Student: How does an antibody grip a surface that mixes charged side chains, exposed backbone and greasy patches, when burying a polar group means stripping away its water? The target is a bacterial cupin.

Target: MDIKNYFVNSEIKTKDFGNGIRRKILSYNDNLMIVEVYFDENAEMEVHAHPHEQITYIIEGEFEFNIDGNKRICKPGDSTYKQANIKHGAVCRKKGKLIDIFTPCRQDFLDKQ

Starting heavy (HC) and light (LC) variable domains: VH: EVKLEESGGGLVQPGGSMKLSCAASGFMFSMDSMDWVRQSPEKGLEWVAEIKDKDDDLATNYAESVKGRFTISRDDSRSVVYLQMNNLKPEDTGIYYCTGSPDFYWGQGTTLTVSS VL: DIVLTQSPASLAVSLGQRATISCRASESVKFETIQQLNWFQQKAGQPPKFLIYAAKKLFSGVPARFSGSGSGTDFSLIIHPVEEDDTAVYFCQQIKKLPITFGGGTKLEIK

Computed backbone of the complex, before any changes:
Amino acid sequence: MDIKNYFVNSEIKTKDFGNGIRRKILSYNDNLMIVEVYFDENAEMEVHAHPHEQITYIIEGEFEFNIDGNKRICKPGDSTYKQANIKHGAVCRKKGKLIDIFTPCRQDFLDKQ
Amino acid sequence: EVKLEESGGGLVQPGGSMKLSCAASGFMFSMDSMDWVRQSPEKGLEWVAEIKDKDDDLATNYAESVKGRFTISRDDSRSVVYLQMNNLKPEDTGIYYCTGSPDFYWGQGTTLTVSS
Amino acid sequence: DIVLTQSPASLAVSLGQRATISCRASESVKFETIQQLNWFQQKAGQPPKFLIYAAKKLFSGVPARFSGSGSGTDFSLIIHPVEEDDTAVYFCQQIKKLPITFGGGTKLEIK
Repeated sequence: MDIKNYFVNSEIKTKDFGNGIRRKILSYNDNLMIVEVYFDENAEMEVHAHPHEQITYIIEGEFEFNIDGNKRICKPGDSTYKQANIKHGAVCRKKGKLIDIFTPCRQDFLDKQ
Repeated sequence: EVKLEESGGGLVQPGGSMKLSCAASGFMFSMDSMDWVRQSPEKGLEWVAEIKDKDDDLATNYAESVKGRFTISRDDSRSVVYLQMNNLKPEDTGIYYCTGSPDFYWGQGTTLTVSS
Repeated sequence: DIVLTQSPASLAVSLGQRATISCRASESVKFETIQQLNWFQQKAGQPPKFLIYAAKKLFSGVPARFSGSGSGTDFSLIIHPVEEDDTAVYFCQQIKKLPITFGGGTKLEIK
């Protein structure tokens, strides 16, 4: 019984990083992970990179993304794609919420036993 | 570009002390756990210590071989992780790497030699 | 502690052939649905380089001739076809449980 099909959002703990950003790890396996990320206005995800491919989907608020030096404003319903190791970051312009989807799984987000 | 730059290694006599530093950039330092891993010919790669982020109360964990002698700490405002090493022993000799979680970012390492 | 035992300790392989490196864990490294077993490559004078995540996942930028297999306690790193640039020491690592542990390494040489 190694497959978990249902992840109940209300039962998932929010991790608060103390920098205006909070994260819930929603559902995942070794190939995919979806996380929910909350931003206070003006909170910043610094430009960074990782080997995972990433899709972001905006649920609420307004975000200025910087992907490989190209800046764009994204609003609810907009999405971005980040290929492996591409530099990317974001500044929250209006308090909001987005979904990040990773492949493979962000194993680094999971606690060690 | 992710960068991890270790410093503070050198030659020290048994029983001495040394403090290592690791300056980090290019990733979300304050949102990650940070680790020290060392490498020697005799023991290969050996995890030394971990310090978690603020939401986990900056909790620390240590390898049994260094517990009570080493202290890991971090300064999120400067994006630096430290390793204070006391009562050093010859078996602590090795290259010390700073790593981000999970270990896919490694610095070049700083060499500690504990020799009489 | 989870002990990782690699075999062989060293391996000499002809160009273009297959290299297989084994890593055996003293207990399961599976957490939920994820095999928390990684593989690294270390060339002389360099820090370790990440190759394989979650037993089988190859990150972008790692050549497709590298692959991983296994589950639970028994894992393999496979290099096929072997190229001159693959001369290195290869390590497995588990991150399921503290203390984080590494295998003893397997030295690969091209003969």

Tutor: Every structure and binding effect here is a model's prediction, not an experimental finding. Numbering is sequential along each chain, and residues without HC or LC are the target's. The template is the best design so far.

Student: What's the verdict on HC methionine 28 to proline with LC glutamate 32 to arginine?

Tutor: The methionine touches Met45 and Glu46; the glutamate hydrogen-bonds to Tyr28. No real change is predicted. Proline trades Glu46 for His48, while arginine keeps the bond and reaches Lys4.

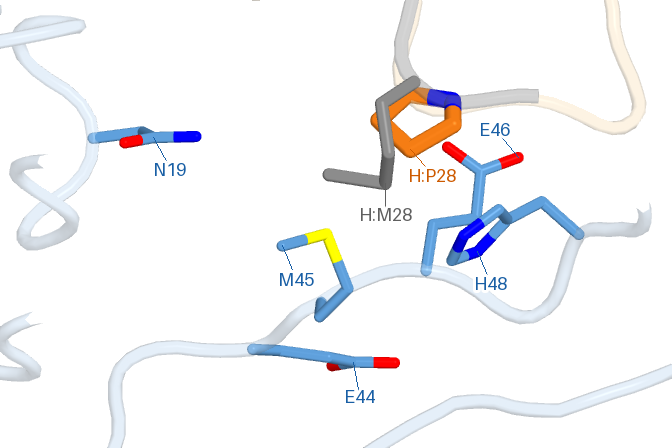
HC methionine 28 to proline near Met45 and His48, with the old side chain gray, the new orange and target residues blue. Throughout, dashed lines are the polar contacts of just the one model drawn; only those that persist from model to model count as bonds in the text.

Student: Which way does predicted affinity move with LC glutamate 32 to arginine and LC isoleucine 34 to valine?

Tutor: The glutamate bonds to Tyr28; the isoleucine lies against Tyr28, Asn29 and Asp30. Downward, by prediction. No reliable pose emerges, though shorter valine may fill that patch poorly.

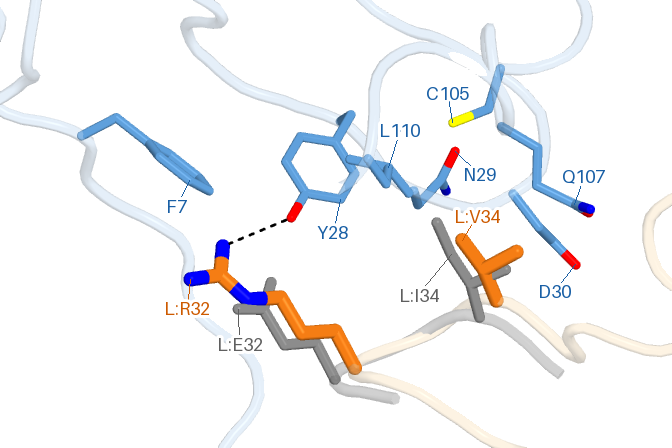
LC glutamate 32 to arginine and isoleucine 34 to valine, near Tyr28 and Asp30.

Student: How does HC proline 102 to arginine with LC tyrosine 53 to phenylalanine rank against the template?

Tutor: Proline touches Asp108; tyrosine touches Pro104 and Gln107 and bonds to Cys105's backbone. They look equivalent in the model. Arginine bonds to Leu110's backbone but nears positive Lys112, and phenylalanine keeps only Pro104, so gains and losses may cancel.

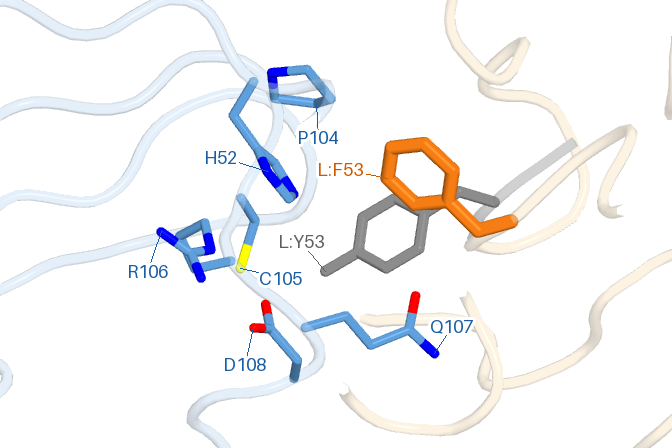
LC tyrosine 53 to phenylalanine, near Pro104 and Cys105.

Student: What about HC aspartate 55 to alanine with LC lysine 96 to tyrosine?

Tutor: Aspartate touches Lys15 and Asp16, bonding to the latter's backbone; lysine pairs backbones with Gln113. Predicted binding is far stronger, making this the template. Alanine meets Lys15 and Phe17, and tyrosine adds packing against Gln113. Removing an acid beside Asp16 and adding a ring could both help.

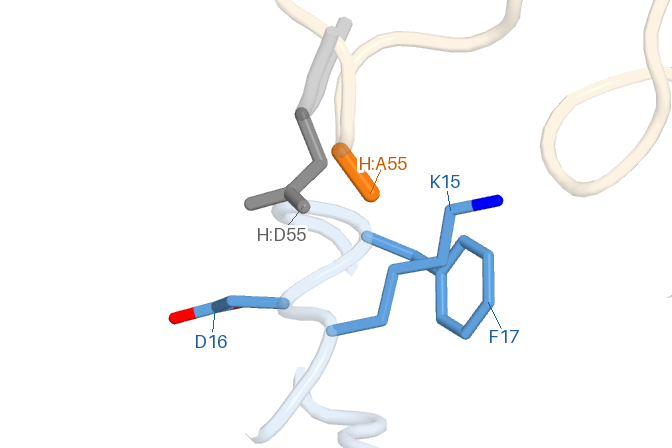
HC aspartate 55 to alanine, beside Lys15, Asp16 and Phe17.

Student: Where does HC glycine 26 to valine with LC glutamine 36 to methionine take the modelled affinity?

Tutor: Glycine grazes His48 and Ala49; glutamine grazes Gln107 and Leu110. Computed affinity stays put. Valine gains packing against His48 and Lys87, apparently to little effect, and methionine hardly engages.

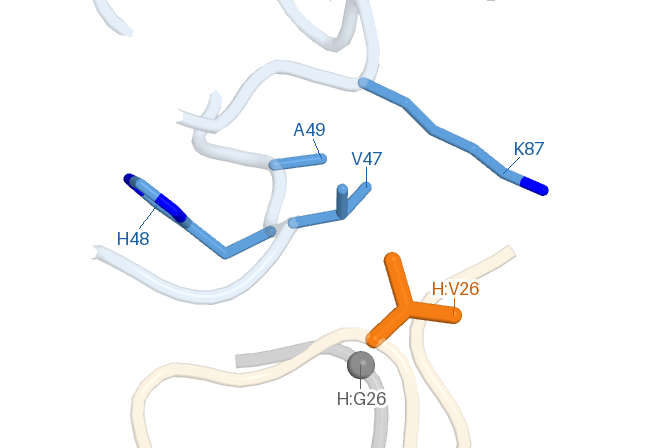
HC glycine 26 to valine, near His48 and Lys87.

Student: Which is predicted to bind more strongly, the template or HC aspartate 53 to lysine with HC phenylalanine 104 to histidine?

Tutor: The aspartate rests against Phe17 and the phenylalanine against His52. The template is predicted to be far stronger. Without a trustworthy pose, contacts can't explain why.

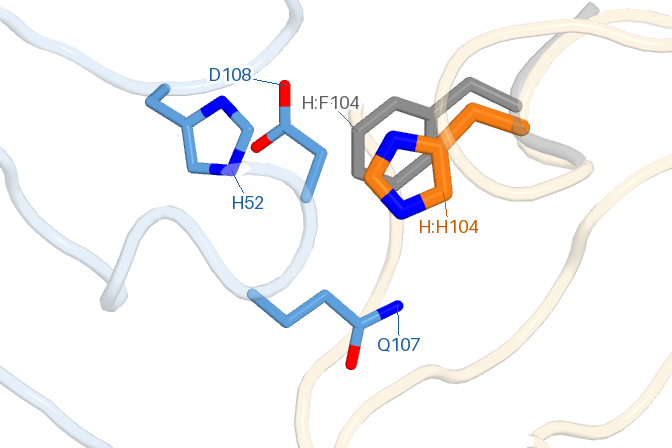
HC phenylalanine 104 to histidine, near His52 and Asp108.

Student: Your verdict on LC phenylalanine 31 to leucine with LC lysine 56 to glutamine?

Tutor: The ring touches Leu110 and Gln113; lysine forms a salt bridge with Asp30. Essentially no change is expected. Leucine keeps Leu110 and glutamine hydrogen-bonds to Asp30, perhaps adequate substitutes.

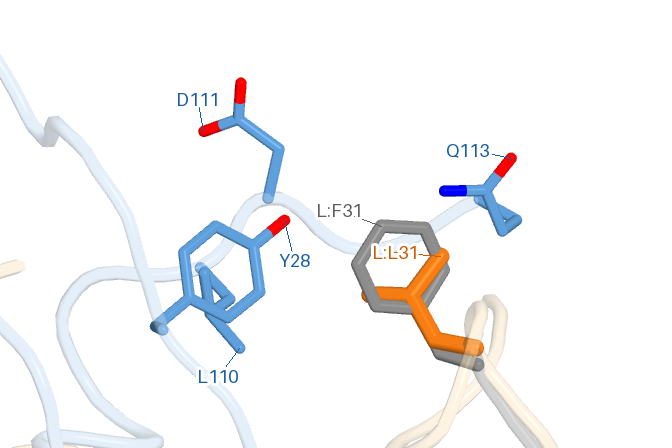
LC phenylalanine 31 to leucine, near Leu110 and Gln113.

Student: Which direction for HC serine 101 to asparagine with LC asparagine 38 to leucine?

Tutor: Serine bonds to Asp108; the original asparagine skims Gln107. Predicted affinity falls. The new asparagine bonds to Asp108's backbone instead, possibly a poorer arrangement, and leucine puts a greasy group near polar Gln107.

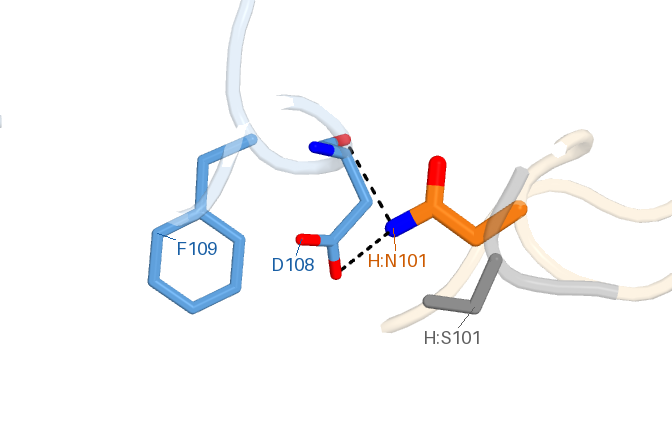
HC serine 101 to asparagine, beside Asp108.

Student: Rank LC glutamate 32 to arginine with LC glutamine 36 to arginine against the template.

Tutor: Glutamate packs against and bonds to Tyr28; glutamine only brushes Gln107 and Leu110. The design appears stronger in the model and becomes the template. LC Arg32 keeps Tyr28 and reaches Lys4, despite their like charges. LC Arg36 bonds to Gln107 and the backbones of Gln107 and Asp111. That network is the likelier contributor, since earlier designs with LC Arg32 show no gain.

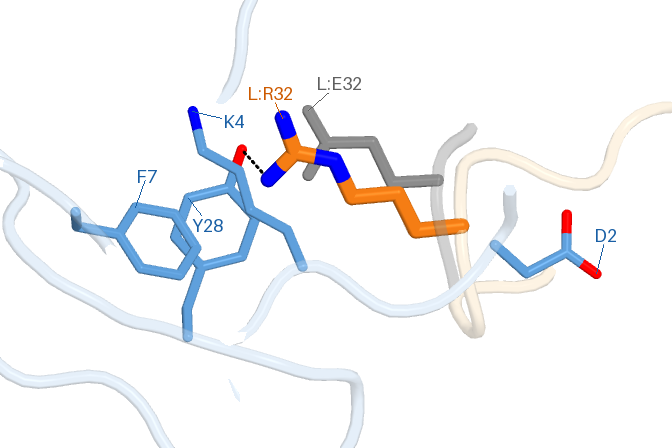
LC glutamate 32 to arginine, near Lys4 and Tyr28.

Student: What's the verdict on HC serine 30 to phenylalanine with LC arginine 32 to glycine?

Tutor: Serine grazes Phe17 and Asn19; arginine holds Lys4 and Tyr28. Weaker binding is predicted. Phenylalanine packs against both of serine's neighbors, but glycine makes no lasting contact, which probably costs more.

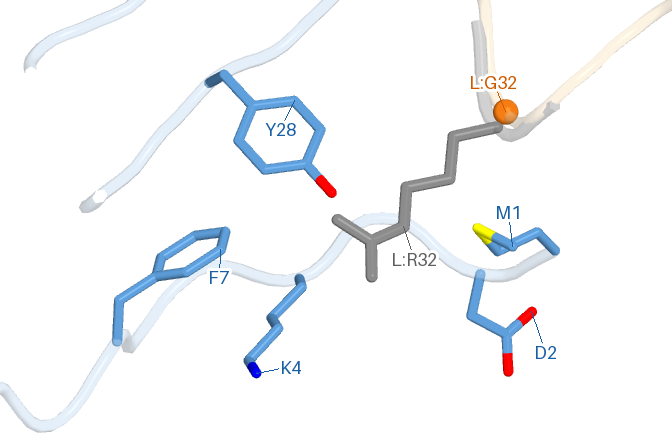
LC arginine 32 to glycine, near Lys4 and Tyr28.

Student: How does computed affinity move with HC alanine 55 to valine and LC isoleucine 34 to leucine?

Tutor: Alanine touches Lys15, Asp16 and Phe17; isoleucine touches Tyr28, Asn29, Asp30 and Gln107. Sharply downward, in the prediction. Leucine loses Tyr28 and Asn29, suggesting that shape matters. Valine keeps its partners but may crowd them, as HC Asp53 loses Phe17.

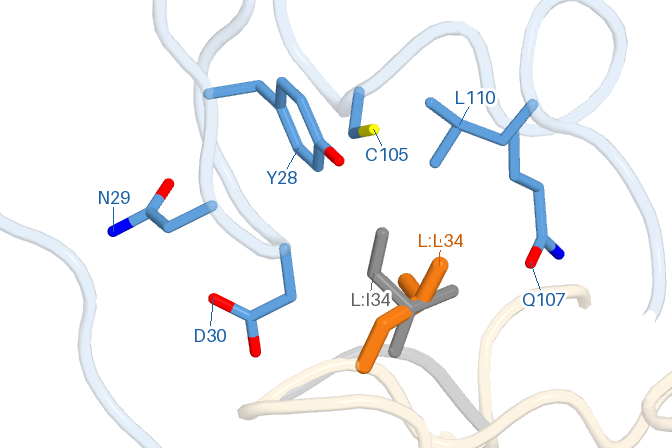
LC isoleucine 34 to leucine, near Tyr28, Asn29 and Asp30.

Student: How does LC threonine 33 to proline with LC isoleucine 95 to serine compare?

Tutor: Threonine bonds to Asp30's backbone; isoleucine skims Gln107 and Lys112. The template is expected to bind more strongly. Proline meets Tyr28 and Asn29 but cannot donate a hydrogen bond, a plausible cost. Serine stays marginal.

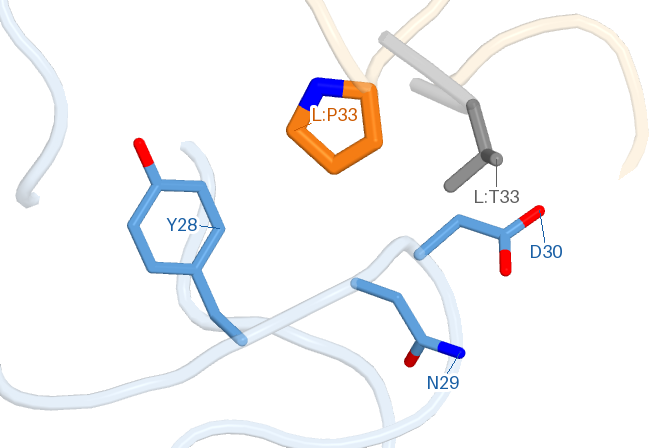
LC threonine 33 to proline, near Tyr28, Asn29 and Asp30.

Student: And HC methionine 28 to lysine with LC tyrosine 96 to glutamine?

Tutor: Methionine touches Met45 and Glu46; tyrosine lies against Gln113. The prediction is unfavorable. Lysine reaches Met45 and His48 but risks repulsion from Arg23 and Arg106. Glutamine keeps the backbone bond to Gln113 without the packing. Either could hurt.

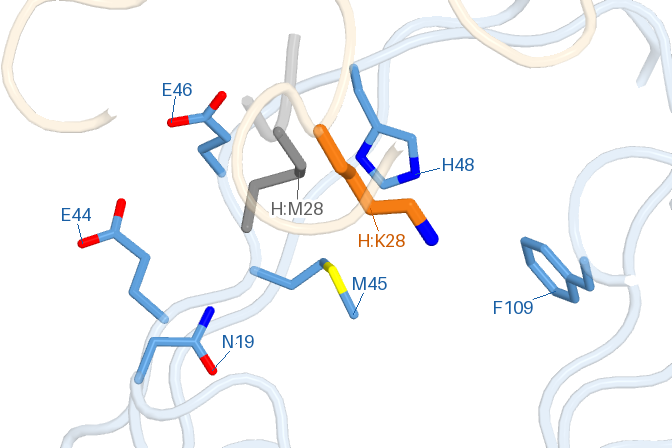
HC methionine 28 to lysine, near Met45, Glu46 and His48.

Student: Which direction for HC phenylalanine 104 to tyrosine with LC serine 60 to threonine?

Tutor: Phenylalanine touches Asp108; serine bonds to Asn85. Modelled affinity holds steady, probably because both swaps preserve those contacts, threonine merely adding some packing.

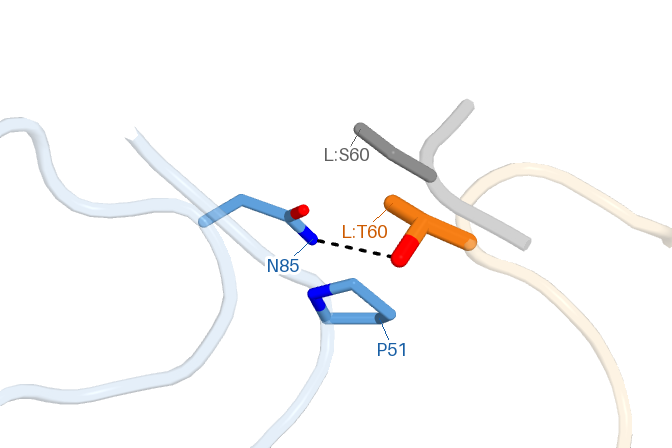
LC serine 60 to threonine, near Pro51 and Asn85.

Student: Rank HC methionine 28 to proline with LC arginine 32 to tyrosine.

Tutor: Methionine touches Met45 and Glu46; arginine holds Tyr28 and sits near positive Lys4. The design is predicted to be stronger and becomes the template. Proline meets Met45 and His48. Tyrosine spreads across Ile3, Lys4, Tyr28 and Asn29 and bonds to Lys4's backbone. Broader contact without repulsion likely helps, though proline's share is unknown.

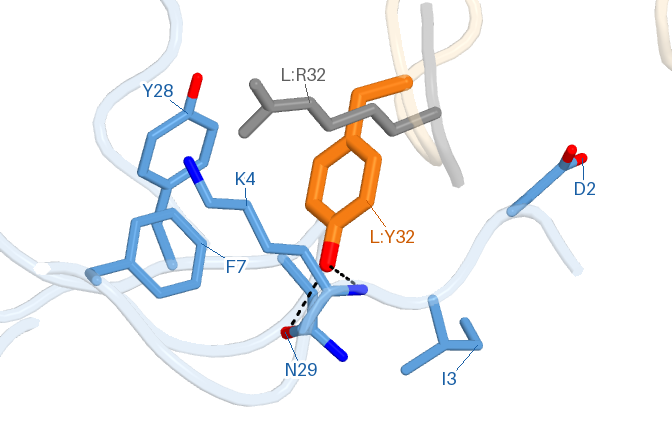
LC arginine 32 to tyrosine, among Ile3, Lys4, Tyr28 and Asn29.

Student: The verdict on HC glutamate 50 to glutamine with LC tyrosine 96 to histidine?

Tutor: Glutamate pairs with Lys112; tyrosine rests against Gln113. Computed binding weakens. The salt bridge goes, histidine keeps only the backbone bond, and LC Arg36 loses its bonds to Gln107. Any of these might be responsible.

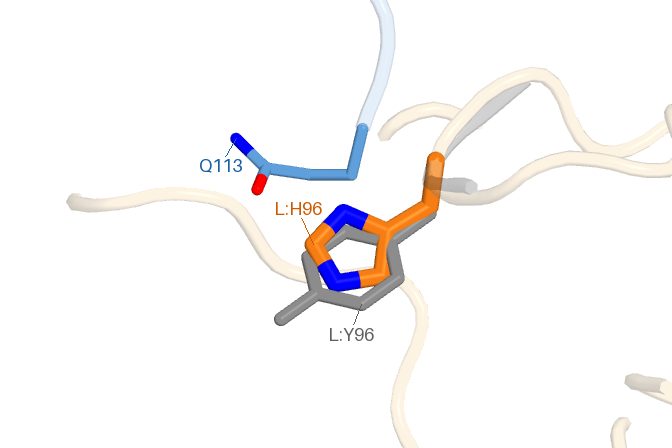
LC tyrosine 96 to histidine, beside Gln113.

Student: Which way with HC serine 30 to threonine and LC tyrosine 32 to glutamate?

Tutor: Serine brushes Asn19; tyrosine covers Ile3, Lys4, Tyr28 and Asn29. Predicted affinity drops. Threonine still only brushes Asn19, while glutamate retains just Tyr28, so losing the ring's coverage is the likelier cause.

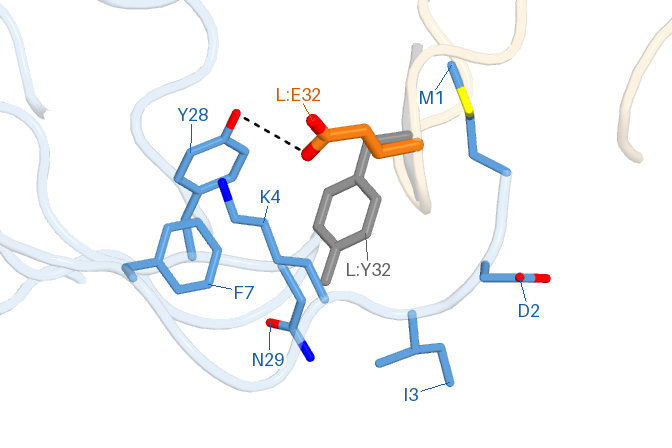
LC tyrosine 32 to glutamate, near Ile3, Lys4 and Tyr28.

Student: So which design is best overall?

Tutor: The one carrying HC Pro28 and Ala55 with LC Tyr32, Arg36 and Tyr96. It is predicted to bind far more strongly than the start.

Its sequences: VH: EVKLEESGGGLVQPGGSMKLSCAASGFPFSMDSMDWVRQSPEKGLEWVAEIKDKADDLATNYAESVKGRFTISRDDSRSVVYLQMNNLKPEDTGIYYCTGSPDFYWGQGTTLTVSS VL: DIVLTQSPASLAVSLGQRATISCRASESVKFYTIQRLNWFQQKAGQPPKFLIYAAKKLFSGVPARFSGSGSGTDFSLIIHPVEEDDTAVYFCQQIYKLPITFGGGTKLEIK

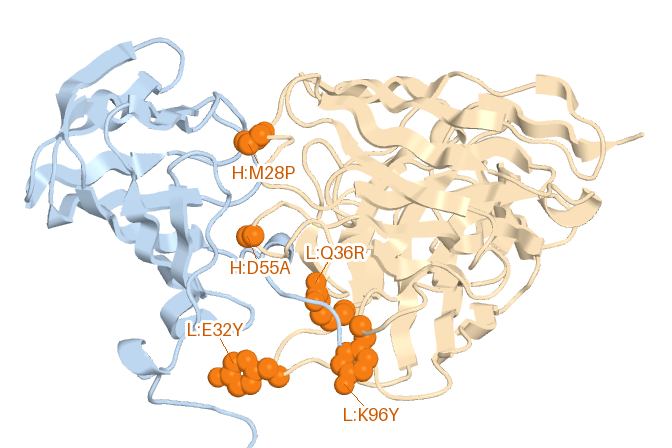
The final complex, with the target pale blue, the binder pale orange and changed side chains as orange spheres.

Student: What does this target want from a binder?

Tutor: Swaps come in pairs, so individual credit is inferred. The predictions favor tyrosine at LC 32, spanning Ile3, Lys4 and Tyr28, and at LC 96, against Gln113. They favor arginine at LC 36 for hydrogen bonds to Gln107 and nearby backbone, and a small, neutral residue at HC 55 beside Asp16 and Phe17. They also support keeping LC Ile34 against Tyr28, LC Thr33 bonding to Asp30, HC Glu50 paired with Lys112, and phenylalanine or tyrosine at HC 104. Methionine or proline suits HC 28. They argue against lysine there, extra bulk at HC 55, reshaping LC 34 and giving up either tyrosine's packing.